# A nanobody against the helical face of a tetratricopeptide repeat protein

The helices of this site expose aromatic and aliphatic side chains alongside acidic ones. Covering the first kind means excluding water, while covering the second means replacing the water they lose, and a binder has to manage both with the same few loops. The target is a tetratricopeptide repeat protein from Thiotrichaceae, possibly one domain of it, and the binder is a nanobody. Every structure and every effect on binding here comes from computation, not experiment.

Target sequence: MEISTEMIQLLSQVGYLACFNGDVENGQMIMESVEDNCNGQAAALVGVAIARIYAGQFKEAAIILKDKVLTVEPDNMTAKCFLGISYFENDDKEGARDLFNEIIEKGGEDDKTIASFYLAELSNTRAVV

Starting nanobody: EVQLVESGGGTVQPGGSLRLSCEVSGTSFFIFIMGWDRQAPGKQRELVATISLGAGTMYADSVKGRFAISRDKDKNTVYLEMNNLKPEDTAVYYCDVLSMKYFPLRLSYSWGQGTQVTVSS

The two are predicted to dock like this:
Amino acid sequence: MEISTEMIQLLSQVGYLACFNGDVENGQMIMESVEDNCNGQAAALVGVAIARIYAGQFKEAAIILKDKVLTVEPDNMTAKCFLGISYFENDDKEGARDLFNEIIEKGGEDDKTIASFYLAELSNTRAVV
Amino acid sequence: EVQLVESGGGTVQPGGSLRLSCEVSGTSFFIFIMGWDRQAPGKQRELVATISLGAGTMYADSVKGRFAISRDKDKNTVYLEMNNLKPEDTAVYYCDVLSMKYFPLRLSYSWGQGTQVTVSS
């Protein structure tokens, strides 16, 4: 079934709303439909990955961002930011650090602010715990 | 926009204990990391402790073993238990949060107005 770009974006918004209001199960079902029907749209796939992060599915989010978004849009700094967050939460410190350092160099001001925050976290977590 | 309100500060003697609380409120937000920074007069703000979405914790070396961070996910509240307090812990303590707001979908970093902790004999 083919779904318009406008409908995909609406479903993504409904999916985010469901997740943010605590209905993660239905939010994820909506985001799975978006993923299946978005025809590779990067913005929609980033939204799917965010919903995966919200659900604690960090490995799955990273796969979407790396394999489906960044292969098509290699300079998508938003996707790199959420990939870095996914790596951080999945305890892939080296991968997260590499991405956040790139964002410091190339990202917009909001992305740099987020990257700086996570880099500070990674520096302190490098100490033996 | 989220609002952060710190409480629990005060004056204690060296070796004393305090428990800081921070309530995060607002509409349509999601929190990735909560934490505590501190700033003594004339000094740079420094990170004290954080707790991530996956419940991983991080502590500054100067507070490890003395401070403990925790969160109550149902109340969007983060706590800092501070034990064996020292004069060098004297600072304004700020609660902070890395969050995402709804429409537009955007990450943001926010912090509160702070609560004073003073450790003196």

Numbering runs sequentially along each chain, not by an antibody scheme. Edits are always to the nanobody, and each trial is compared with the parent, the best design up to that point.

## The aromatic patch and the acidic rim

Trial 1 evaluates Phe32Leu, Gly56Arg and Tyr102Leu, and the result is a predicted tighter binder than the parent. In CDR2, Arg56 forms a salt bridge with target Asp91 and lies against Glu89, where glycine made no lasting contact. In CDR1, residue 32 gives up target Ile53, Phe82 and Ile85, while in CDR3 Leu102 keeps target Tyr16 and Phe20 but loses Leu17. Pairing with the acidic rim is a plausible gain, but the pose also shifts and no edit is isolated. All three carry forward.

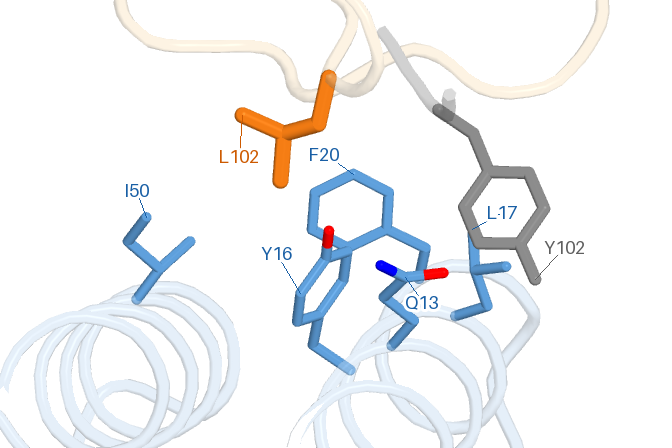
Tyr102Leu beside target Tyr16, Leu17 and Phe20, with the old side chain gray, the new one orange and target residues blue. These views use one predicted model apiece and draw its polar contacts as dashes; the text follows the consensus of the predictions, so the two can differ.

In trial 2, predicted binding with Arg56Ser and Phe103Tyr worsens. Serine, short and neutral, loses the salt bridge to target Asp91 and the contact with Glu89. In CDR3, Tyr103 meets target Gln13 and Tyr16 just as phenylalanine does, so the missing arginine is the likelier cause. The parent stays.

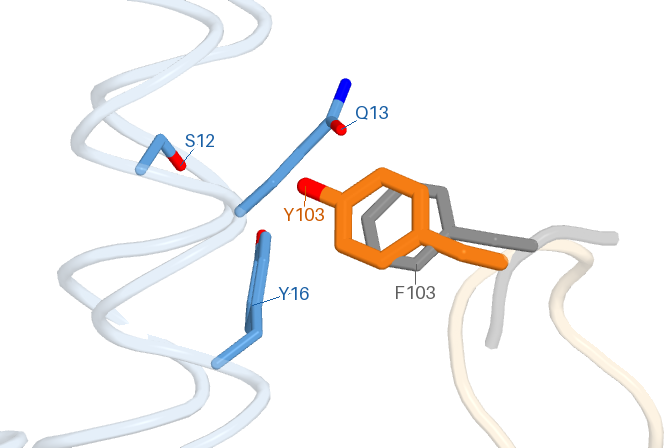
Phe103Tyr near target Ser12, Gln13 and Tyr16.

Trial 3 combines Phe30Tyr, Leu53Ile and Phe103His, which likely disfavor complex formation. The binder's new Ile53 trades target Ile53 for Tyr54 and loses its backbone hydrogen bond to Glu89, perhaps because branching near the backbone displaces CDR2. Tyr30 in CDR1 also loses target Ile53, and His103 loses target Tyr16. Any of these could contribute, and none is kept.

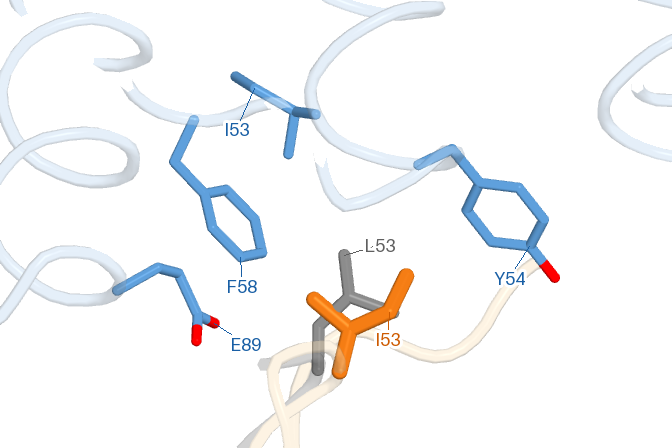
Leu53Ile among target Ile53, Tyr54, Phe58 and Glu89.

Trial 4 tests Thr50Phe, Met100Leu and Tyr109Trp, giving a binder predicted to be looser than the parent. In CDR2, Phe50 reaches target Phe117 but cannot replace threonine's hydrogen bond to Glu121. In CDR3, Leu100 adds target Ile50, and Trp109 gains target Thr113 while losing Val129 and the hydrogen bond to Arg126. The pose shifts, and the new packing apparently fails to repay the lost polar bonds. The parent stands.

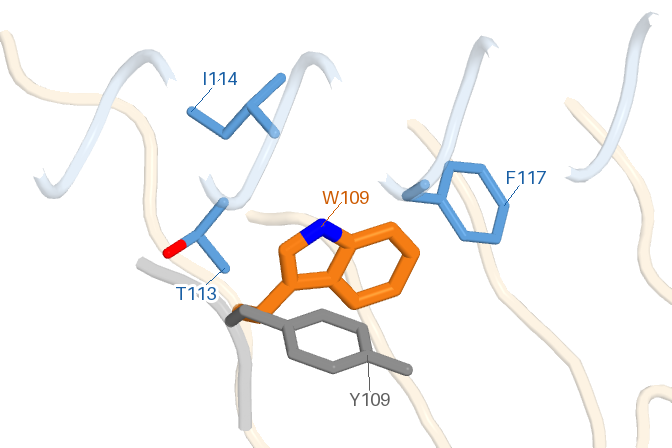
Tyr109Trp near target Thr113, Ile114 and Phe117, with the old binder laid onto the new pose.

## The CDR2 turn and the tip of CDR3

With Ser52Ala, Gly54Ile and Leu105Trp in trial 5, predicted binding worsens greatly. The model cannot place this variant reliably, so only the old contacts guide us. In the parent, the Ser52 side chain and Gly54 backbone both hydrogen-bond to target Glu89, and Leu105 rests against Asp110. Alanine removes a hydroxyl, isoleucine may strain the turn and tryptophan may crowd CDR3. The edits are dropped.

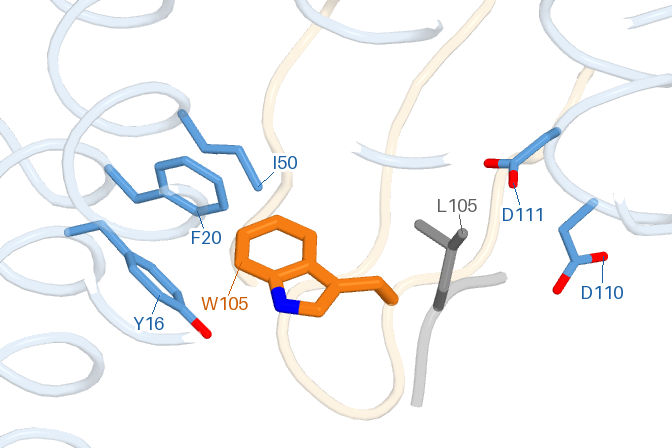
Leu105Trp near target Tyr16, Ile50, Asp110 and Asp111, with the variant laid onto the earlier design's pose.

Trial 6 brings Leu53Val, Gly54Asp and Leu102Phe, which likely disfavor the complex strongly. Again no trustworthy arrangement emerges, and the parent stays. Its Leu53 and Gly54 both offer backbone hydrogen bonds to target Glu89, and an aspartate here would put like charges together. Its Leu102 sits against target Tyr16 and Phe20. This trial and the previous one both replace Gly54, which makes that change a suspect without isolating it.

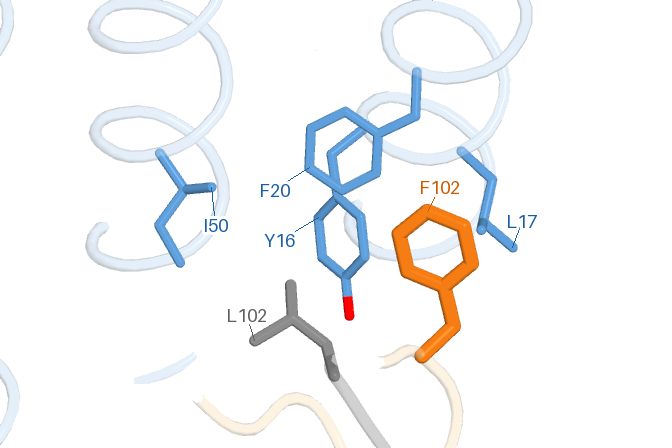
Leu102Phe near target Tyr16, Leu17, Phe20 and Ile50.

## The face from target Asp110 to Arg126

Trial 7 evaluates Tyr109Ile alone, and the variant is predicted to bind about as tightly as the parent. Isoleucine keeps target Phe117 and adds Thr113 and Ile114, while giving up Val129 and the hydrogen bond to Arg126. The exchange seems even, suggesting that this position needs neither ring nor hydroxyl. The edit is not adopted.

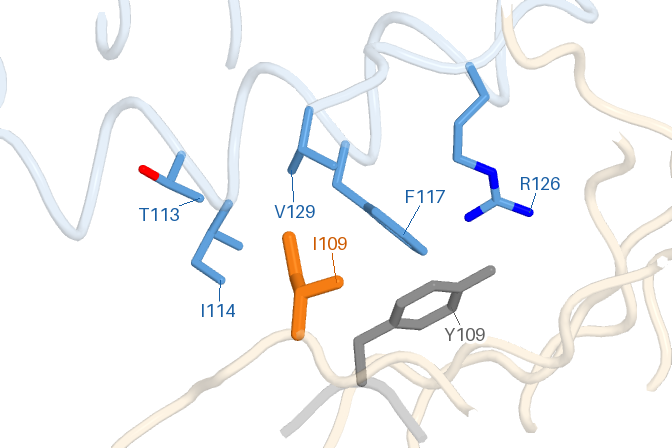
Tyr109Ile near target Thr113, Ile114, Phe117, Arg126 and Val129.

In trial 8, predicted binding with Met58Asn, Arg106Lys and Tyr109His improves. Methionine in CDR2 merely lies against target Asn124, whereas the Asn58 amide also hydrogen-bonds to it and to both the side chain and backbone of Glu121. Lys106 only grazes target Asp110, where arginine had no persistent partner, and His109 retains just Phe117. The amide's fit to a polar surface is the most appealing explanation, though it is not tested alone. All three enter the parent.

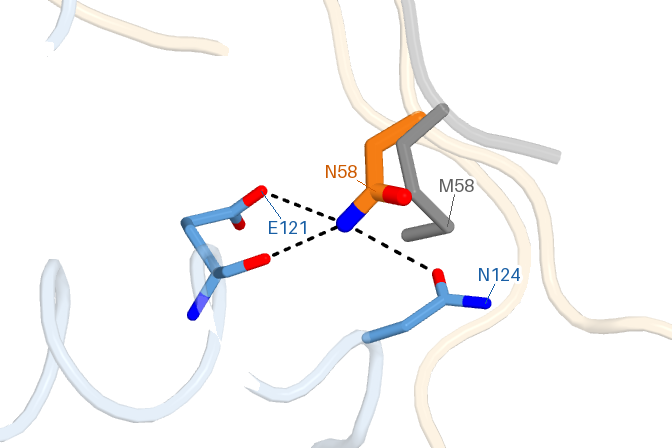
Met58Asn beside target Glu121 and Asn124.

Leu107Ala, the sole edit of trial 9, likely favors complex formation by a large margin. Leucine contacts target Phe82 and Ile114. Alanine gives up Phe82, keeps Ile114, settles against Asp110 and Thr113, and gains a backbone hydrogen bond to Asp110. My inference is that the smaller side chain lets the CDR3 backbone approach the helix, which outweighs the hydrophobic surface removed. Ala107 carries forward.

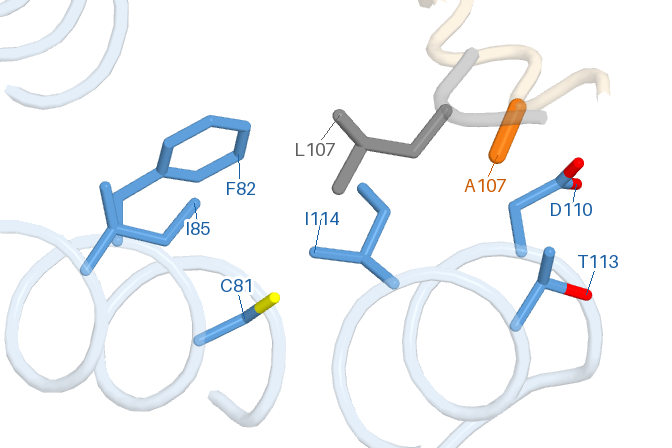
Leu107Ala among target Phe82, Asp110, Thr113 and Ile114.

Trial 10 tests Leu32Asn, Ile33Arg and Asp96Tyr, and the result is a far looser predicted binder. In CDR1, Arg33 forms salt bridges with target Glu89 and Glu121, while Asn32 hydrogen-bonds to Tyr118 but loses Ile114. Tyr96 in CDR3 newly reaches target Phe117 and Arg126. However, the backbones of binder Leu53 and Gly54 both lose their bonds to Glu89. Arginine may be competing for that carboxylate, and polar groups may be costly to bury here. The parent stays.

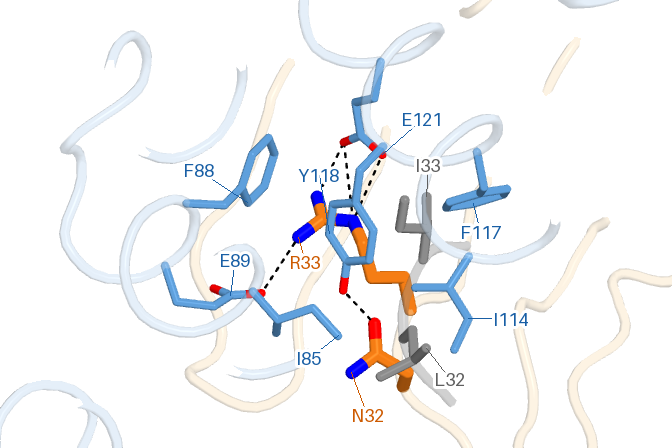
Ile33Arg and Leu32Asn near target Glu89, Ile114, Phe117, Tyr118 and Glu121.

## The loops over target Tyr54, Glu89 and their neighbors

In trial 11, predicted binding with Phe30Gly, Met100Ile and Lys101Glu holds. Phe30 covers target Tyr16, Phe20, Ile50 and Tyr54, whereas glycine only brushes Tyr54. A backbone hydrogen bond from binder Ile31 to target Tyr54 appears as binder Lys73 loses its hold there. Ile100 adds target Ile114 to Phe82, and Glu101 loses lysine's faint contact with Tyr16. The large ring seems dispensable, unless the other changes offset its loss. None is adopted.

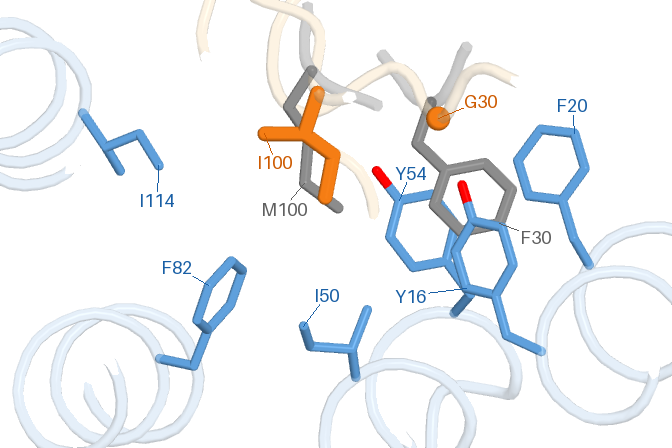
Met100Ile and Phe30Gly near target Tyr16, Phe20, Tyr54, Phe82 and Ile114.

Ser52Thr, in trial 12, likely leaves complex formation unaffected. Threonine preserves the hydrogen bond to target Glu89 and, with its extra methyl group, also reaches Phe88. Binder Leu53 loses its backbone bond to Glu89, which may cancel the gain. The parent keeps serine.

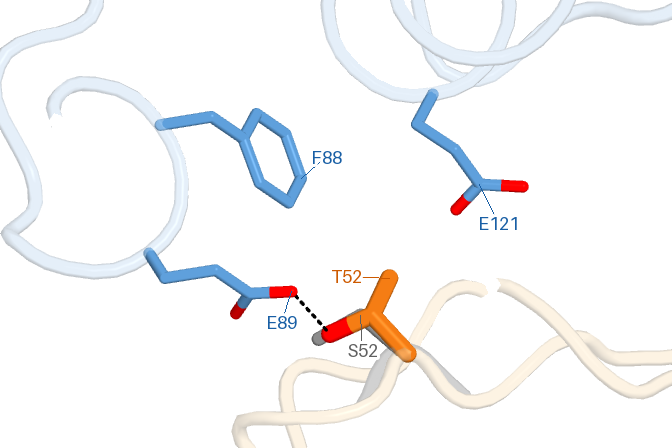
Ser52Thr beside target Phe88, Glu89 and Glu121.

Trial 13 evaluates Ser52Thr with Thr57Ile, and predicted affinity again matches the parent's. Thr52 repeats the same exchange at target Phe88 and Glu89. Position 57 in CDR2 makes no sustained contact as either residue, so its added hydrophobicity presumably has nothing to act on. The parent is unchanged.

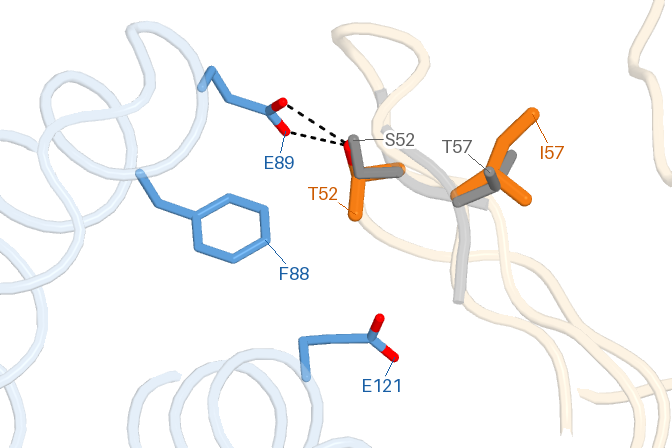
Ser52Thr and Thr57Ile, with target Phe88, Glu89 and Glu121.

With Asn58Tyr and Ala107Leu in trial 14, predicted binding worsens sharply. Tyr58 still touches target Asn124 but forfeits the hydrogen bonds to Glu121. Leu107 returns to target Phe82 and loses the backbone bond to Asp110, and the pose shifts. Trial 9 suggests that leucine could explain much of this, leaving tyrosine's share uncertain. Neither edit is kept.

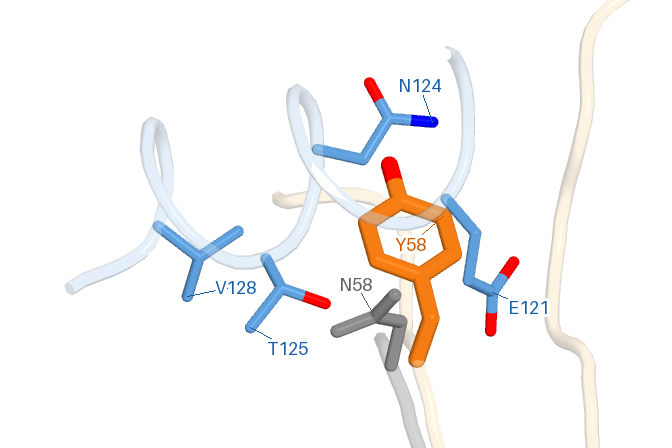
Asn58Tyr near target Glu121, Asn124 and Thr125.

Trial 15 pairs Phe30Gly with Ser52Thr, which together likely favor complex formation. Gly30 again sheds most of the ring's contacts, and the binder's Ile31 backbone again bonds to target Tyr54. Thr52 keeps its hydrogen bond to target Glu89 and adds packing against Phe88 and Glu121. Since Ser52Thr alone is neutral, glycine seems to help in this combination, perhaps by letting CDR1 settle. Both edits carry forward.

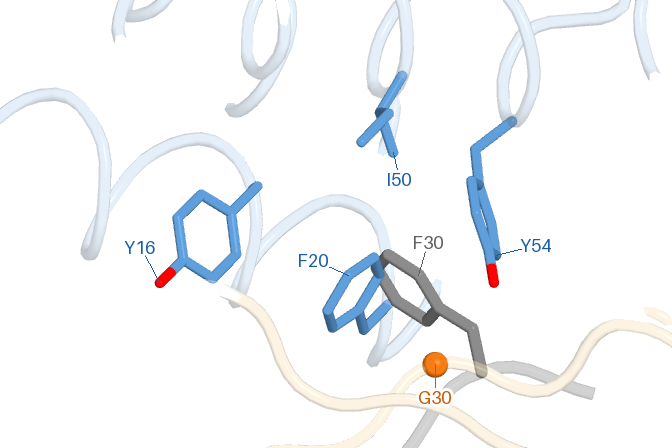
Phe30Gly near target Tyr16, Phe20, Ile50 and Tyr54.

Trial 16 tests Phe103Tyr alone, giving a binder predicted to be about as tight as the parent. Tyrosine hydrogen-bonds to target Ser12 and the Ala43 backbone and reaches Gln9 and Gln13, but leaves Tyr16. The new bonds may do little more than replace those with water. This result also points toward Arg56Ser as the problem in trial 2, although the parent differs. Phe103 stays.

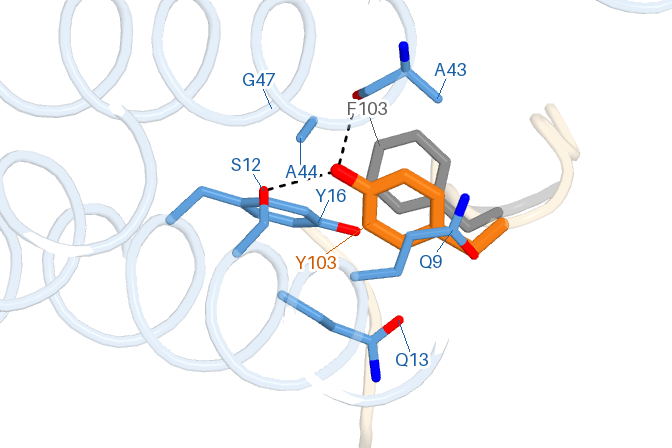
Phe103Tyr near target Gln9, Ser12, Gln13, Tyr16 and Ala43.

In trial 17, predicted binding with Gly30Arg and Ala55Gly worsens. Arg30 lies across target Tyr16, Phe20 and Tyr54, while binder Met100 loses target Phe20. In CDR2, residue 55 only skims target Glu89 either way. Renewed bulk at 30 or a more flexible CDR2 could be responsible, and the contacts do not settle which. Both edits are dropped.

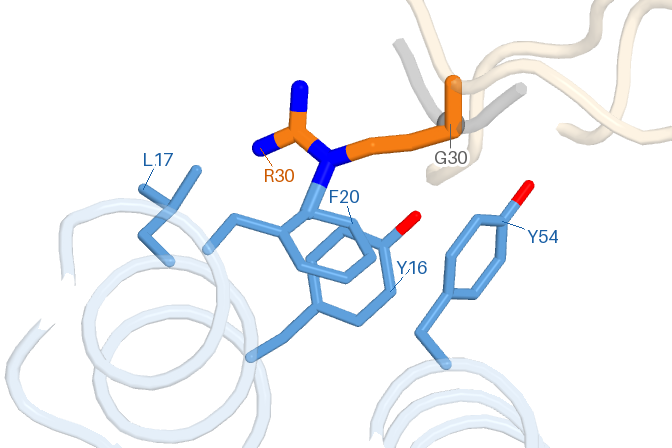
Gly30Arg near target Tyr16, Leu17, Phe20 and Tyr54.

## The whole interface

The best design is that of trial 15, with a confidently modelled interface and far stronger predicted binding than the start. It carries Phe30Gly, Phe32Leu, Ser52Thr, Gly56Arg, Met58Asn, Tyr102Leu, Arg106Lys, Leu107Ala and Tyr109His.

Final nanobody: EVQLVESGGGTVQPGGSLRLSCEVSGTSFGILIMGWDRQAPGKQRELVATITLGARTNYADSVKGRFAISRDKDKNTVYLEMNNLKPEDTAVYYCDVLSMKLFPLKASHSWGQGTQVTVSS

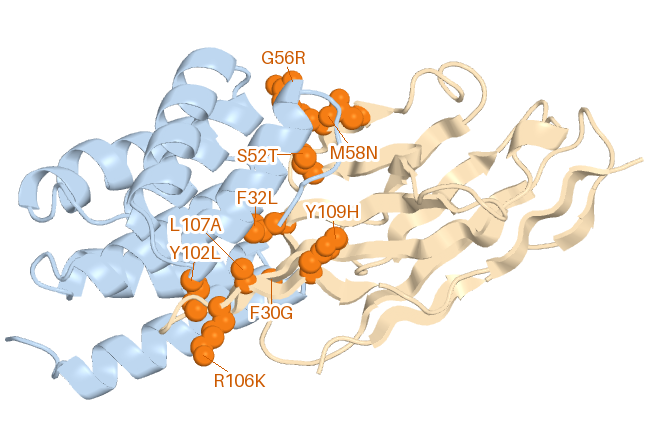
The final complex, with the target pale blue, the binder pale orange and side chains that differ from the start as orange spheres.

The predictions favor close backbone approach and well-placed polar partners over sheer bulk. The clearest case is alanine at binder position 107, whose backbone bonds to target Asp110. Along the acidic rim, they favor a CDR2 with a small hydroxyl side chain at 52 and glycine at 54 for target Glu89, arginine at 56 for Asp91, and Thr50 and Asn58 for Glu121, though most of that evidence comes from combined edits.

The favored design covers the nonpolar surface with hydrophobic side chains. Binder Leu32, Ile33 and Leu98 lie over target Ile114, Phe117 and Tyr118, and binder Leu53 meets target Ile53 and Tyr54. Binder Met100, Leu102, Phe103 and Leu105 spread across target Tyr16, Phe20, Ile50 and Phe82. Glycine suits binder position 30 alongside Thr52, while positions 57 and 109 tolerate some variety.

The predictions argue against leucine at binder position 107 and, less directly, against replacing Gly54, removing Arg56 or putting polar residues at 32 and 33. Above all, they discourage buying new contacts at the expense of the hydrogen bonds to target Glu89, Asp110 and Glu121.